The target was a DUF4296 domain-containing protein.

Target sequence: MVQRLAVLGLAVLIIAGCKKQEQTKFTPPPDGKVTKELADKYIKAAKALELAIVRHQTYIRDFMRRFKIDSLSQLQDTAFIREHPEVMDAWQRLQRRWKEAEQDAYRRAGLTEDAFNWIGMALTDTINADIREYVQKALTAE

Starting nanobody (VHH) sequence: QVQLQESGGGLVQAGGSLRLSCAASGNFSLLYFMGWYRQAPGKEREFVAAIKLFGSTFYADSVKGRFTISRDNAKNTVYLQMNSLKPEDTAVYYCASGPIGYWGQGTQVTVSS

A model of the two together, with the target as the first chain:
């Protein structure tokens, strides 16, 4: 079962050990519609995530080169993990760094993670076709 | 812009397994949030599973414990491993990309009893 892979489990353990977040929780609109306000926040978060992704991919590439890893799937091999604790420590630090960057992107856009996730899924619903087109144009207008 | 191509569907007996693939091309910012949806005949499209670029996964309650979503970022490919398949899983399965909502053409999964 890959839902609780060592990678995901390690990231969850690190984040769960911090402190309780007391911010306002996101409640999805009852009609399932993505408002323009939510769409604008989603666009801002998505653009911030793009920059964070490009930066993080260079960190992963450097990590793989430094430790001579051909595929990240090696980090799911229990024998490899046992024999190379220094690689797993470095990987855990990268995962924490990414989680922090991801959360920062949501926060700066005025969204919770739950809101970002809900909007992304809701935009695929036909009820949101018009606002989806608005978001698509904003994110591909280059 | 973003091209999504599903594969791996087919006919399988109940209790069996299938692995769906979604090969994606395009800008990584357009592929940050990828997922699978399904649509059975006469029903609305429903969410199955999603994965973020760096690993967080989400599942519909009906598939938790049986389906596993994963991705290979080097290949821009997302996978859905479907175990313990039931006739109720019969549907066309669509790969989708967020934040923009691109869709593939779909791949048929048929689970016979």

Nothing was tested experimentally; all structures and effects on binding are a model's predictions.

Step 1 changed the binder's L to Q at position 53, Y to P at position 59 and I to F at position 100, for a predicted loss. L53 had packed against target I53, and I100 had made a backbone hydrogen bond to target Q136; Y59 had no stable contact. The variant could not be placed reliably, leaving the cause unresolved.

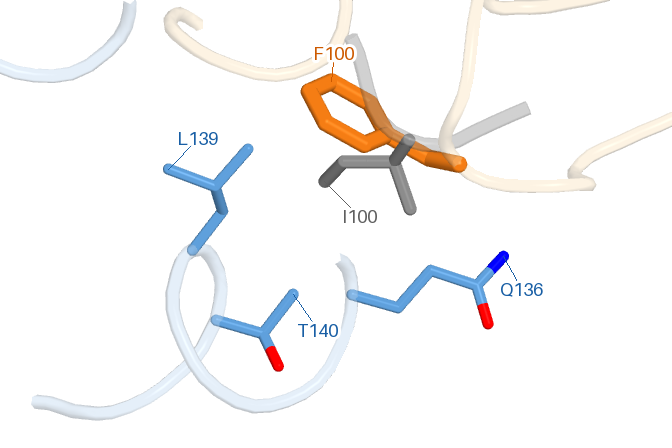
I to F at position 100 near target Q136 and L139, with the old side chain gray, the new one orange and target residues blue. In every panel, a dashed line is a polar contact in that particular model; some don't hold up in repeat predictions, and the text doesn't count them.

Step 2, Y to L at position 32 in CDR1, was predicted to be neutral. Leucine still met target L49 and I53, but lost the packing on target W98 and F116 and the hydrogen bonds to target E102 and Y106. Those contacts appeared dispensable, though the starting design remained the running best.

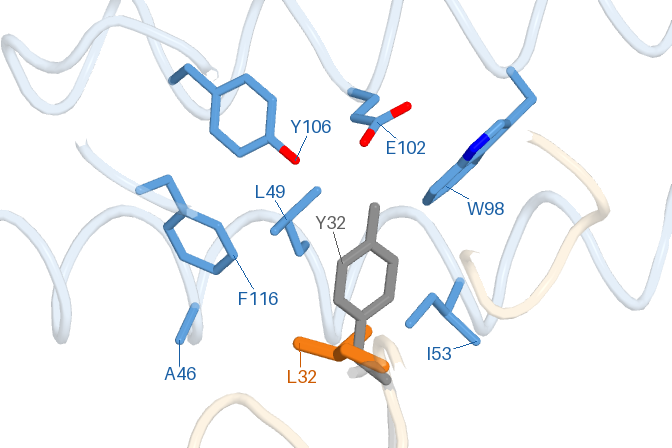
Y to L at position 32, with target L49, I53, E102 and Y106.

In step 3, F to M at position 54 in CDR2 gave a predicted gain and was kept. The flexible methionine retained target I53, H56 and W98 but not I60. Contacts changed elsewhere too, including a new hydrogen bond from binder N27 to the backbone of target L139, so the benefit may have been indirect.

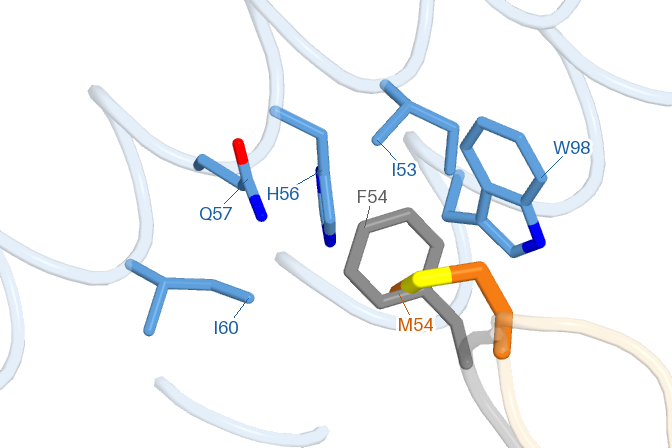
F to M at position 54, with target I53, H56, I60 and W98.

Step 4 combined M to F at position 54, G to L at position 98 and P to G at position 99; it scored above the running best and replaced it. The pose shifted, but F54 kept methionine's partners. In CDR3, L98 packed against target G120 and M121, where glycine had only grazed the surface. G99 traded proline's contacts with target V135, Q136 and L139 for a backbone-to-backbone hydrogen bond with target G120. A closer CDR3 fit was a plausible cause, although no edit was isolated.

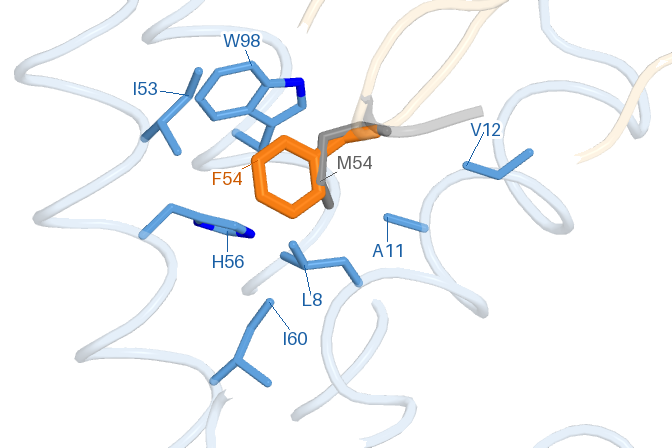
M to F at position 54 near target I53, H56 and W98, with the old binder superposed on the new pose.

Step 5, F to K at position 33 in CDR1, brought a large predicted loss. The ring had rested on target N117 and G120, and no reliable pose emerged with lysine. A charge may have been costly against this uncharged stretch of helix.

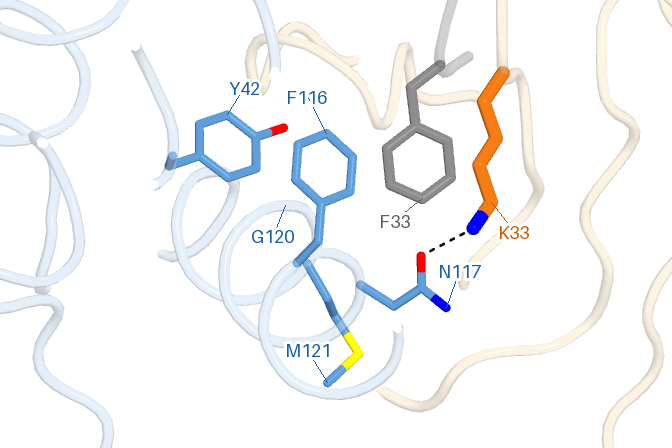
F to K at position 33, with target F116, N117 and G120.

Step 6, F to P at position 33, was predicted to be strongly deleterious. Placement was again uncertain. Proline removed the aromatic surface facing target N117 and G120 and may also have strained the loop.

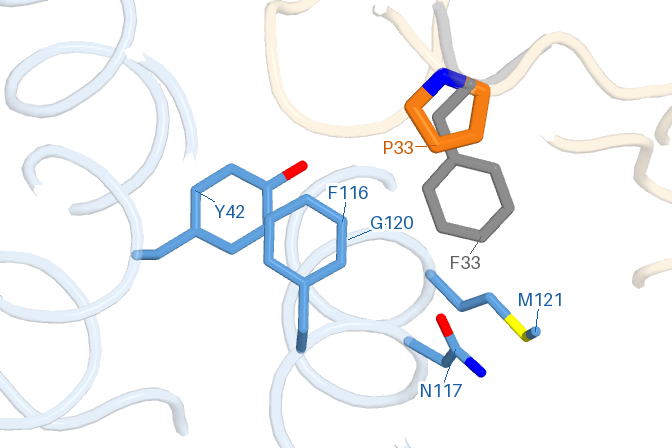
F to P at position 33, superposed on the earlier pose, with target N117 and G120.

Step 7 paired F to Y at position 28 with Y to Q at position 32 and scored level with the running best, which stood. Y28 made fuller contact with target Q57, while Q32 kept target L49 and I53 but lost F116. Position 32 again seemed not to need a ring.

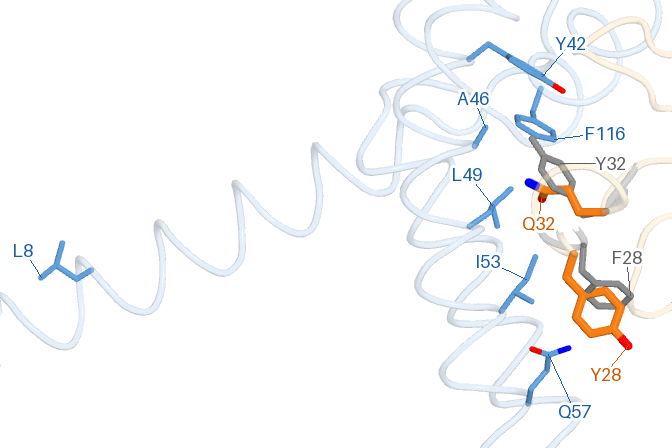
Y to Q at position 32 and F to Y at position 28, with target L49, I53 and Q57.

In step 8, N to G at position 27 and F to Y at position 54 were predicted to be harmless but were not adopted. Position 27 had no lasting contact either way. Y54 exchanged target I53 for I60 and retained H56 and W98, suggesting that this patch could accommodate a hydroxyl.

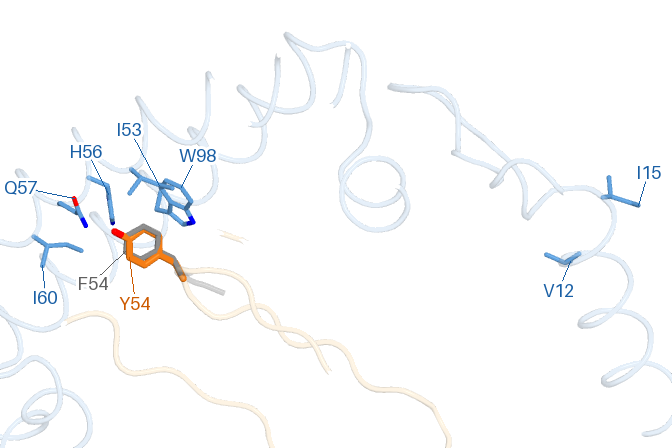
F to Y at position 54, with target I53, H56, I60 and W98.

Step 9 introduced L to S at position 98 and Y to P at position 102, with a strongly negative predicted effect. S98 made a backbone hydrogen bond to target Y42 instead of packing on target G120 and M121, and P102 lost a glancing contact with target Q136. Lost hydrophobic packing, proline's backbone constraint or both could have been responsible.

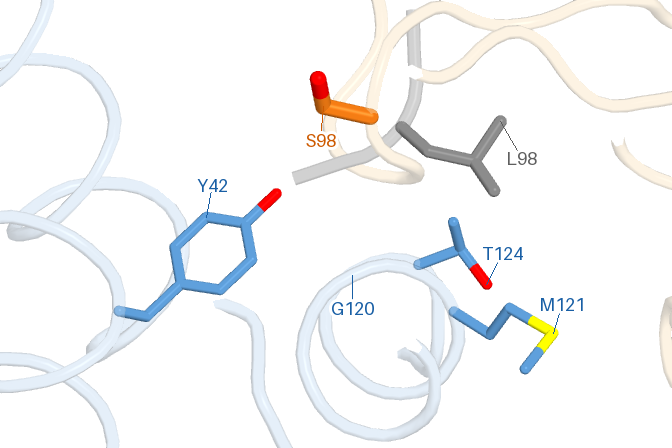
L to S at position 98, with target Y42, G120 and M121.

Step 10, N to R at position 27 with G to E at position 99, scored below the running best. In a shifted pose, R27 gained a salt bridge to target E50, but E99 lost the backbone bond to target G120 and only brushed target Y42, L123, V135 and L139. That largely hydrophobic site probably suited a carboxylate poorly.

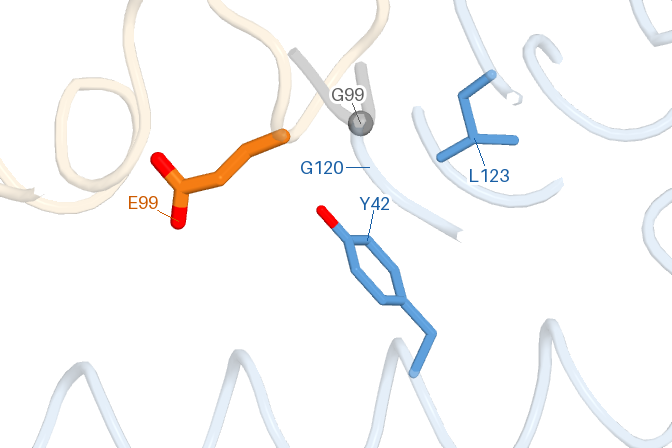
G to E at position 99, with target Y42, G120 and L123.

Step 11 changed F to H at position 33, L to F at position 53 and Y to N at position 102, which together were predicted to be harmful. H33 kept target N117 but lost G120, F53 reached target Q57 as well as I53, and N102 no longer grazed target Q136. Reduced packing at position 33 may have contributed.

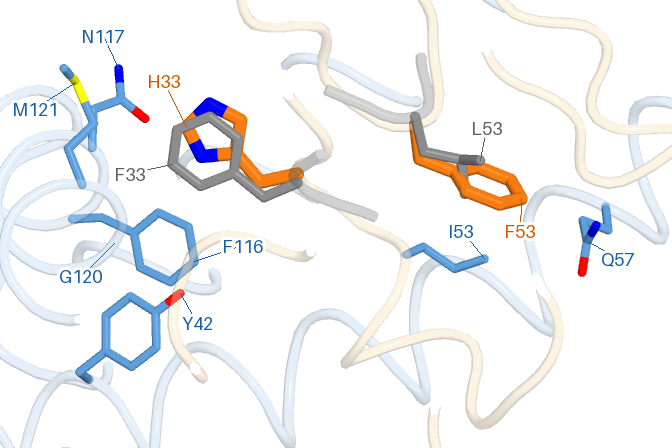
F to H at position 33 and L to F at position 53, with target I53, Q57, N117 and G120.

Step 12, Y to H at position 102 in CDR3, made little predicted difference and was not kept. Either ring only skimmed target Q136, consistent with a peripheral position.

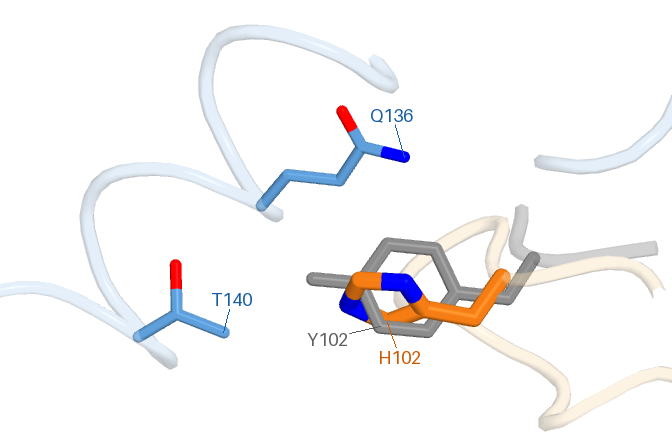
Y to H at position 102, with target Q136 and T140.

Step 13 combined F to Y at position 58, I to V at position 100 and G to Q at position 101; it was predicted to be neutral, leaving the running best unchanged. Y58 gained hydrogen bonds to target E113 and N117 but left M121, V100 matched isoleucine's contacts, and Q101 packed against target L123, T124, R132 and Q136. Losses elsewhere, including the bond from binder G99 to target G120, may have offset the additions.

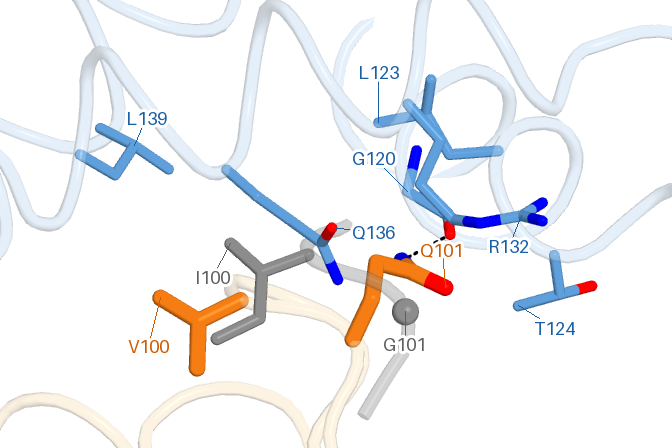
G to Q at position 101 and I to V at position 100, with target T124, R132, Q136 and L139.

In step 14, N to P at position 27, F to E at position 54 and G to N at position 99 scored far below the running best. No dependable pose was found. Placing a charge against target I53 and W98, or losing glycine's close approach to target G120, could each have mattered.

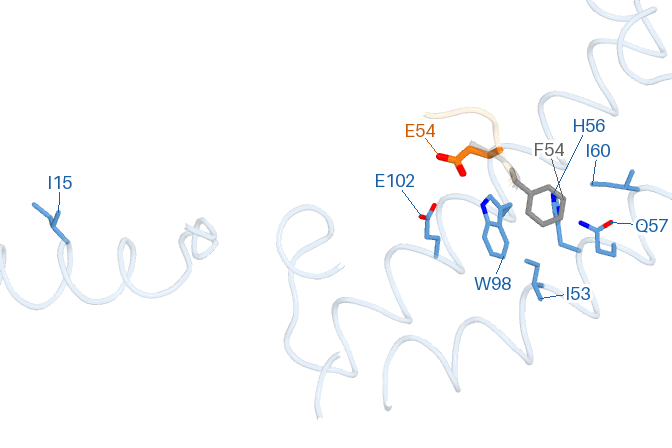
F to E at position 54, with target I53, H56 and W98.

Step 15, L to F at position 53 with I to V at position 100, was predicted to be beneficial and was carried forward. Both kept their partners, target I53 for F53 and target Q136 and L139 for V100, so local contacts did not explain the gain. Elsewhere, binder S29 gained a hydrogen bond to target E50, and binder Y102 settled against target Q136.

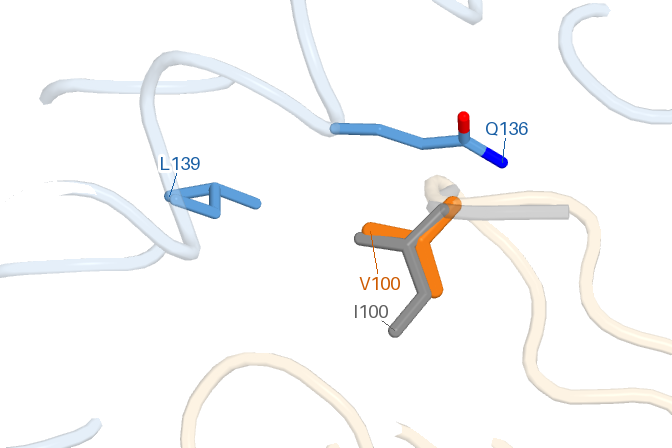
I to V at position 100, with target Q136 and L139.

Step 16 changed L to I at position 31, Y to R at position 32 and F to P at position 33. The predicted effect was positive, giving a new running best. I31 packed against target E50 and I53, where leucine had lacked a stable partner. R32 left tyrosine's site around target L49 and F116 to form a salt bridge with target E50 and a hydrogen bond to the backbone of target L139. P33 only grazed target F116. Since this proline was strongly disfavored in step 6, its effect apparently depended on the surrounding sequence.

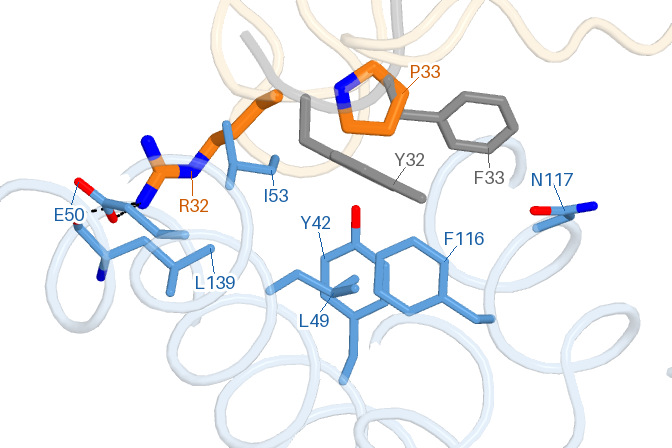
Y to R at position 32 and F to P at position 33, with target E50, F116 and L139.

Step 17, G to P at position 99, produced a large predicted loss and was discarded. The variant had no trustworthy pose. Proline lacks an amide hydrogen and restricts the backbone, which may have prevented the bond to target G120. The starting design had accommodated P99, but beside binder G98 and in a different pose.

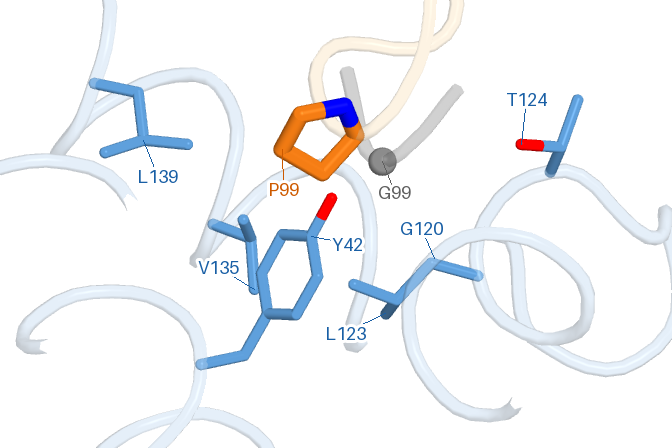
G to P at position 99, superposed on the earlier pose, with target Y42, G120 and L123.

The best design overall came from step 16 and scored far above the start, with a confidently predicted interface.

Its sequence: QVQLQESGGGLVQAGGSLRLSCAASGNFSLIRPMGWYRQAPGKEREFVAAIKFFGSTFYADSVKGRFTISRDNAKNTVYLQMNSLKPEDTAVYYCASLGVGYWGQGTQVTVSS

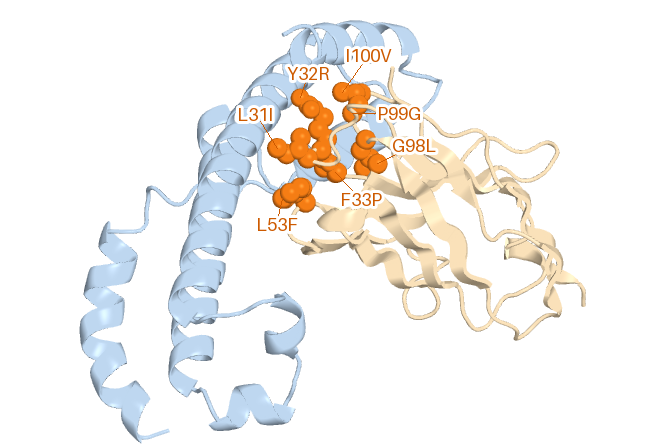
The final complex, with the target pale blue, the binder pale orange and side chains differing from the start as orange spheres.

Against this helical target, the predictions favored large hydrophobic side chains at binder positions 53 and 54, together covering target I53, H56, Q57, I60 and W98. They favored basic residues facing the acidic sites, with binder K52 (never varied) at target E102 and E113, and binder R32, accompanied by I31 and P33, at target E50. In CDR3, the preferred combination was leucine at 98 against target G120 and M121, glycine at 99 for the backbone bond, and a branched aliphatic residue at 100 against target Q136 and L139. Unedited framework residues Y37, F47 and W103 covered target M121 and T124. The predictions disfavored replacing binder F33 alone with lysine or proline, putting proline at 99 beside L98, and combinations containing serine at 98 or glutamate at 54 or 99.